Mutating a minibinder against phosphopyruvate hydratase

The target is phosphopyruvate hydratase from Pentapetalae.

Target sequence: MSVQEYLDKHLLSRRIEDAVNAAVRAKTSDPVLFISNHMRKAVPSVITKVKARQILDSRGIPTVEVDLHTNKGLFRASAPSGASSGMYEAIELRDGEKGTYLGNSVNRAVKNINEKISVALVGMDPTLQSQIDQVMIDLDKTENKSELGANAILAVSIAACKAGAAEKEASILPQ

Starting binder: DEEDYSNPAIALLINAQRKGEFIAEDESLGEEEKKARRQKAFDIMMEIAKAYLDKGRITEKDYKELRKSFKEIFKIQ

Every structure and every change in binding here is a computed prediction, not a measurement.

Step 1. Problem: F22, in the binder's first helix, rests against target V46, T48 and V122. In which direction does F22L push binding? Solution: Upward, by prediction, and this design becomes the parent for further mutations. L22 keeps only V122, while binder Y5 gains contact with target Q131 and binder E47 forms a salt bridge with target K116. The smaller hydrophobic side chain may let the binder settle more favorably.

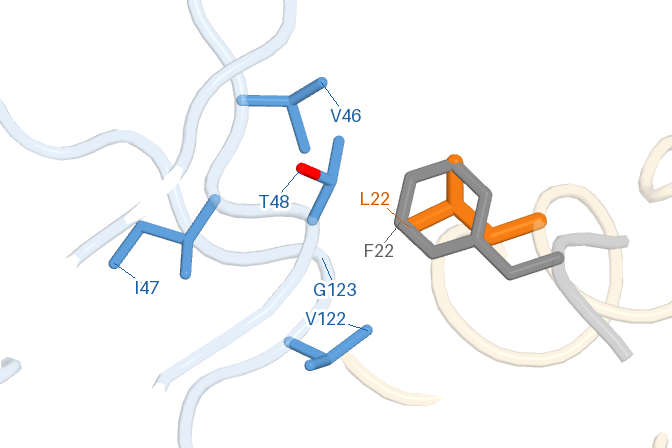
F22L beside target V46, T48 and V122, with the old side chain gray, the new one orange and target residues blue. Only one of the repeated predictions is pictured each time, with dashes for its possible hydrogen bonds; some don't hold up in repeat predictions, and the text doesn't count them.

Step 2. Problem: Binder E2 lies in a loop and has no stable contact with the target. Is E2S positive, negative or null for affinity? Solution: Null is the prediction, and the parent stays. Serine finds no partner either, and binder Y5 loses target Q131 at no evident cost.

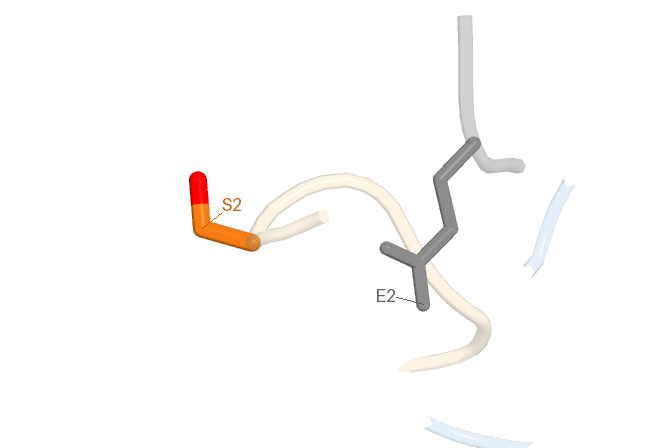
E2S, with the old binder overlaid on the new pose and no target residue near enough to draw.

Step 3. Problem: In which direction does E2P, at that same unengaged loop position, shift affinity? Solution: In neither; predicted affinity is about the same, so the parent is kept. Proline also stays off the target, and binder I48 loses contact with target L139. Restricting the backbone here seems to offer nothing.

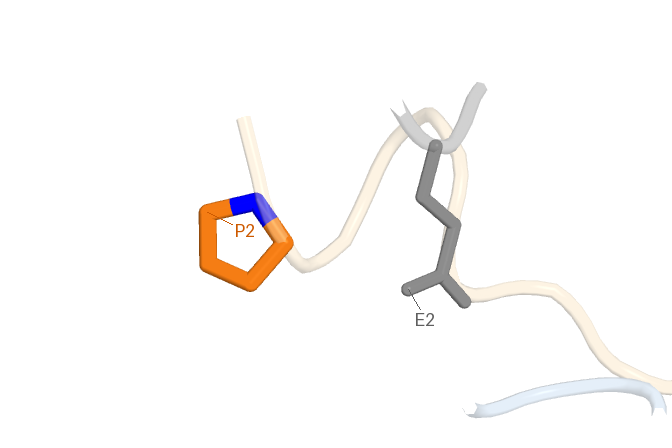
E2P, with the old binder superimposed on the new pose and no target residue in range.

Step 4. Problem: Binder K19, in the first helix, hydrogen-bonds to the backbone of target V119, A120 and V122 and leans on A120. Should we expect K19F to boost binding? Solution: No, expect a steep decline; the parent stands. The mutant cannot be placed reliably on the target. Lysine's amino group can donate hydrogen bonds to several backbone carbonyls at once, and a bulky ring with no donor probably removes that anchor.

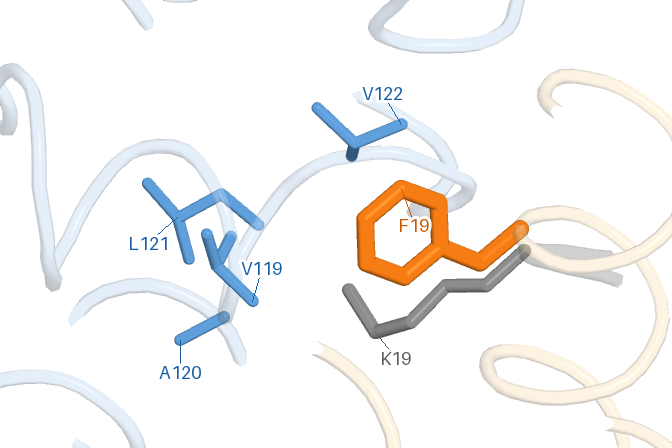
K19F beside target V119, A120, L121 and V122.

Step 5. Problem: Binder K55, in the second helix, forms a salt bridge with target D138. Which way does K55R push binding? Solution: Nowhere; modelled binding stays put, as does the parent. Arginine makes the same bridge, suggesting that either positive side chain serves.

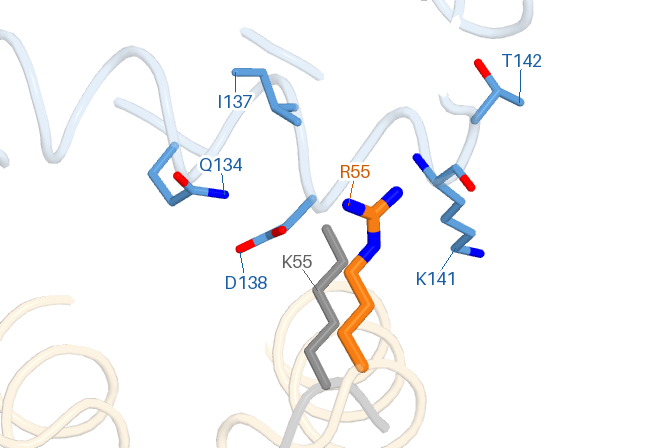
K55R with target Q134, I137, D138 and K141.

Step 6. Problem: Binder loop residue R57 lies against target Q134 and forms a salt bridge with D138. How would you rate R57Y for affinity: positive, negative or null? Solution: Null, as computed, so R57 remains. Tyrosine only grazes those two residues, and binder I48 loses target L139. This bridge appears dispensable, perhaps because binder K55 also pairs with D138.

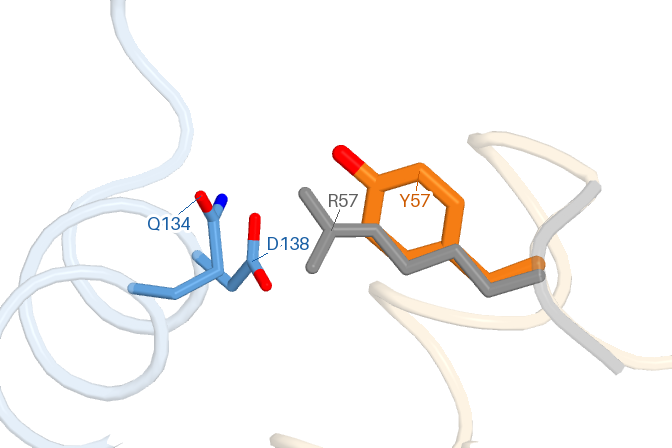
R57Y beside target Q134 and D138.

Step 7. Problem: Return to binder E2, which has no regular partner on the target. Can you predict how E2Q shifts affinity? Solution: It is expected to move in neither direction, and the parent is unchanged. Glutamine makes no lasting contact, while binder Y5 slips off target L128 and Q131. With serine, proline and glutamine all neutral, position 2 seems to matter little.

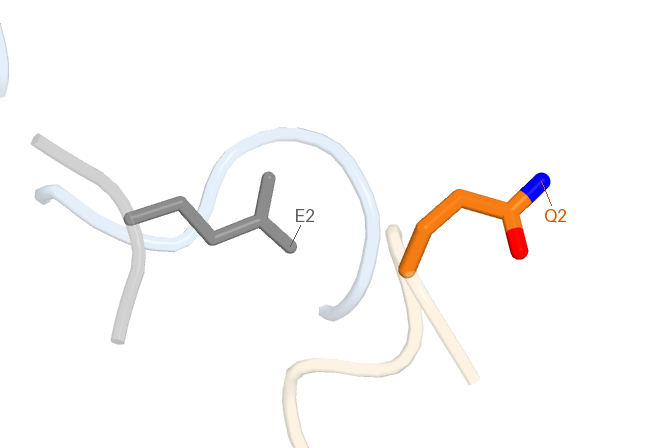
E2Q, with the old binder laid over the new pose and no target residue close enough to show.

Step 8. Problem: Binder L22 sits against target V122. Should we expect a boost from L22A? Solution: No, predicted binding falls sharply, and leucine stays. Alanine scarcely reaches V122, and binder I48 loses target L139. Since leucine beats both phenylalanine and alanine, this spot appears to suit a medium-sized hydrophobic side chain.

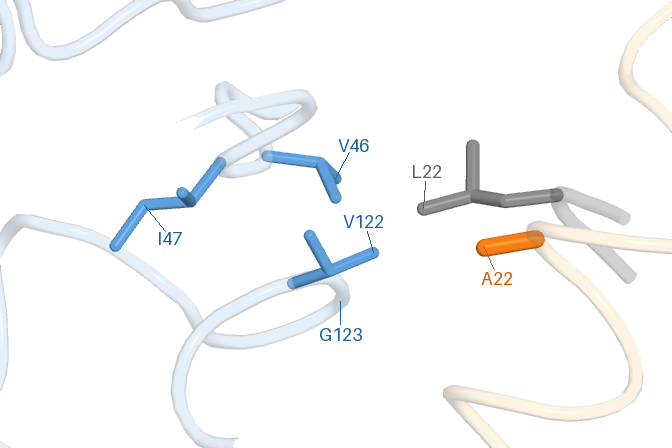
L22A with target V46, I47, V122 and G123.

Step 9. Problem: Binder I48, in the second helix, nestles against target V135 and L139. In which direction does I48L push binding? Solution: Upward, in the prediction, so the parent now carries F22L and I48L. Leucine keeps both contacts and adds target D138, although binder R57 leaves target Q134. Moving the side chain's branch one carbon outward may fit this hydrophobic patch better, and leucine also tends to favor helices.

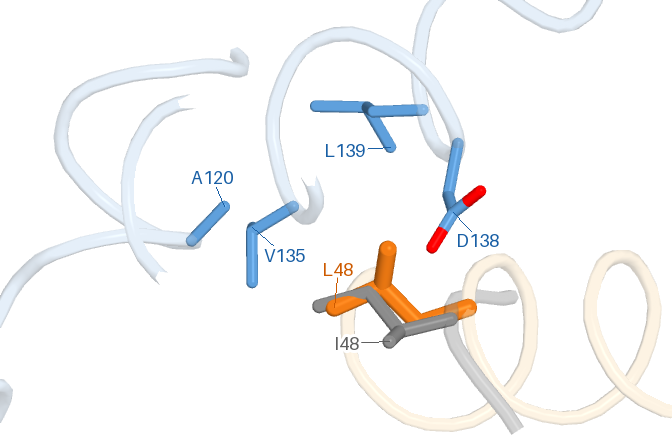
I48L among target A120, V135, D138 and L139.

Step 10. Problem: Binder A51, in the second helix, just brushes target D138. Is A51N positive, negative or null for affinity? Solution: Negative, by prediction, and alanine is retained. Asparagine hydrogen-bonds to the D138 backbone and touches target K141, while binder I44 gains target L139. However, binder R18 loses target G123, binder L48 loses target V135, and binder K55 loses its bridge to D138. Making room for the larger residue probably shifts the binder, costing more than the hydrogen bond returns.

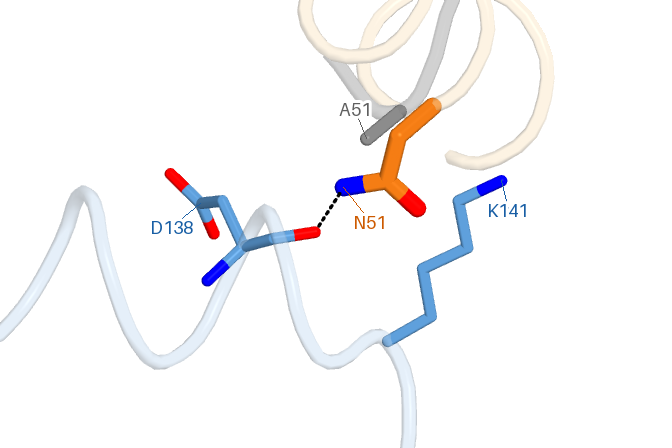
A51N beside target D138 and K141.

Step 11. Problem: Binder A41, also in the second helix, hardly reaches target V119. Which way do you predict A41V shifts affinity? Solution: Downward; computed affinity drops, and the parent holds. Valine does settle against V119, but binder L48 loses target D138. The extra bulk may nudge the helix, or valine's weaker helix preference may be the cost.

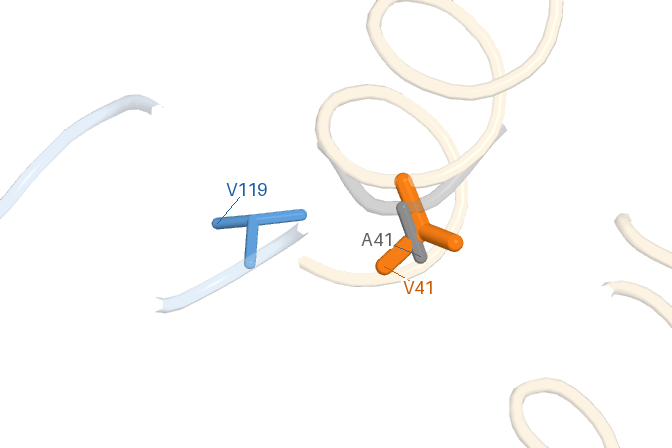
A41V next to target V119.

Step 12. Problem: Binder R18, in the first helix, lies over target G123. Should we expect R18L to boost binding? Solution: No, expect a large decline; arginine stays. Leucine makes only glancing contact with G123. Glycine leaves the target's backbone exposed, and the long arginine may cover it in a way that the shorter, branched leucine cannot, though this contact alone hardly explains so large a fall.

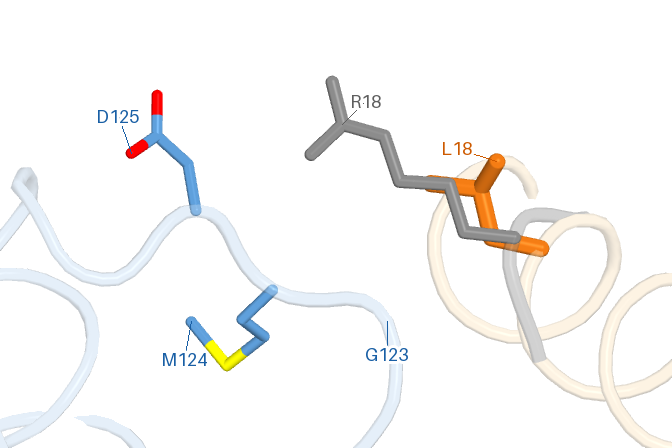
R18L with target G123, M124 and D125.

Step 13. Problem: Binder Y52, in the second helix, rests on target D138. In which direction does Y52K push binding? Solution: Upward, as modelled, and Y52K joins F22L and I48L in the parent. Lysine forms a salt bridge with D138, while binder L48 loses its contact with that residue and binder R57 loses its bridge. A positive charge probably suits the aspartate better than an aromatic ring does.

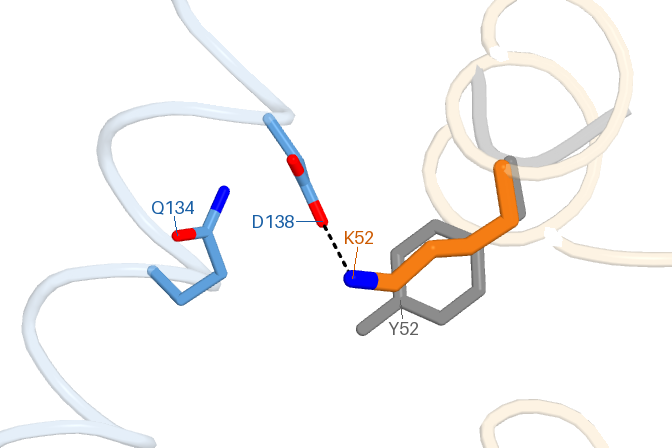
Y52K beside target Q134 and D138.

Step 14. Problem: Binder K19 still touches target A120 and hydrogen-bonds to the backbone of V119, A120 and V122. How would you rate K19M for affinity? Solution: Negative is the prediction, so lysine is kept. Methionine lies against V119 and A120, and binder K40 gains contact with V119, but the hydrogen bonds vanish. Its flexible, lysine-like shape may explain why it does less harm than phenylalanine, yet both results point to the amino group's importance.

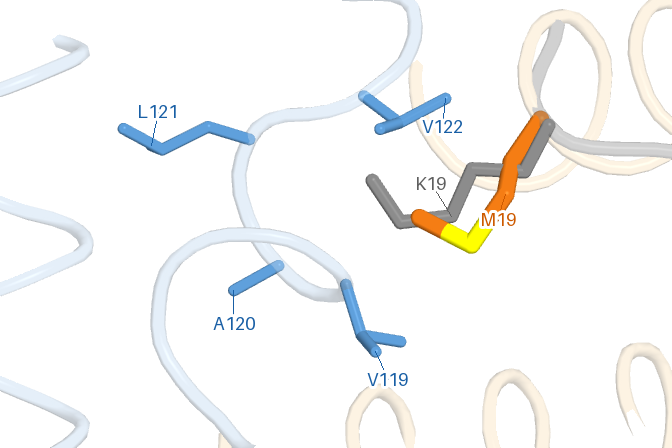
K19M with target V119, A120, L121 and V122.

Step 15. Problem: Binder loop residue Y5 touches target Q131. Can you predict the direction in which Y5Q shifts affinity? Solution: Neither direction; computed affinity is about the same, and the parent remains. Glutamine has no persistent target contact, so the tyrosine's contribution seems small, in keeping with steps 2 and 7.

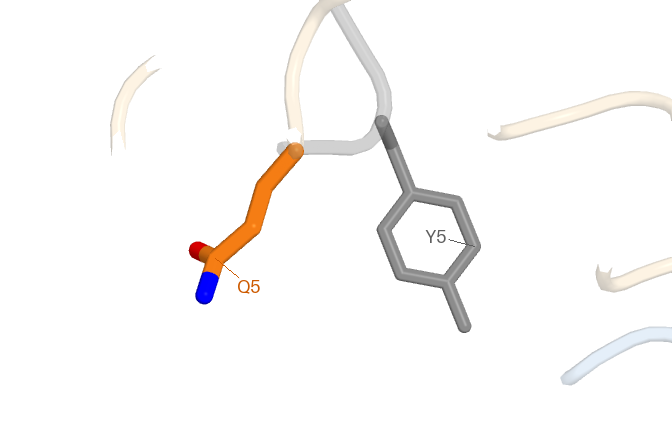
Y5Q, with the old binder overlaid on the new pose and no target residue within drawing range.

Step 16. Problem: Binder K50, in the second helix, has no sustained contact with the target. Should we expect K50Q to boost binding? Solution: No, expect no real change; the parent stays. Glutamine does not engage the target either, which probably explains why the charge is not missed.

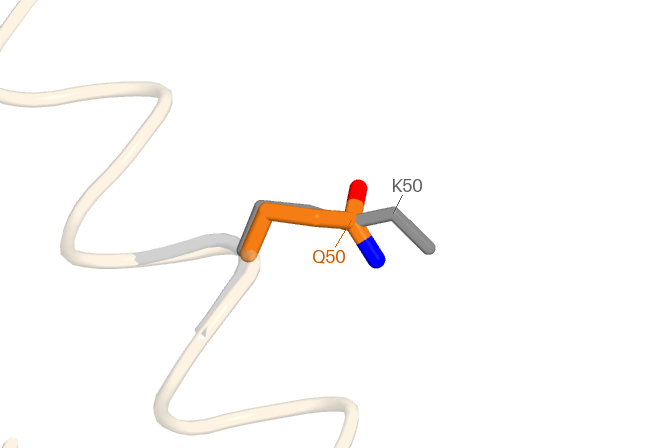
K50Q, with no target residue near enough to draw.

The best design carries F22L, I48L and Y52K. It is predicted to bind far better than the starting binder, and its interface is modelled with confidence.

Final binder: DEEDYSNPAIALLINAQRKGELIAEDESLGEEEKKARRQKAFDIMMELAKAKLDKGRITEKDYKELRKSFKEIFKIQ

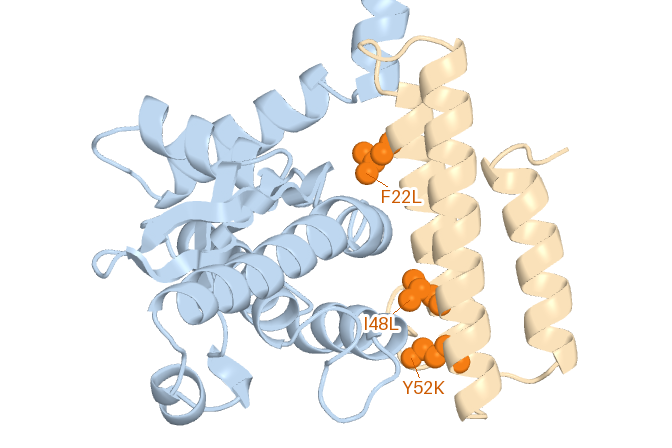
The final complex, with the target pale blue, the binder pale orange and the mutated side chains L22, L48 and K52 as orange spheres.

What, then, does this target want from a binder? On the binder's first helix, the predictions favor arginine at 18 over target G123, lysine at 19 to hydrogen-bond with the target backbone at V119, A120 and V122, and a medium-sized hydrophobic residue, leucine, at 22 against target V122.

On the second helix, they favor leucine at 48 against target V135 and L139, and positive side chains at 52 and 55 facing target D138. Binder I44 covers target K116, V119 and A120, and binder E47 pairs with target K116, though neither position is varied here. The substitutions tried at binder positions 2, 5, 50 and 57 make little difference.

The predictions argue against hydrophobic replacements for binder R18 or K19, against shrinking position 22 to alanine, and against enlarging the alanines at 41 and 51, where a new local contact comes with losses elsewhere.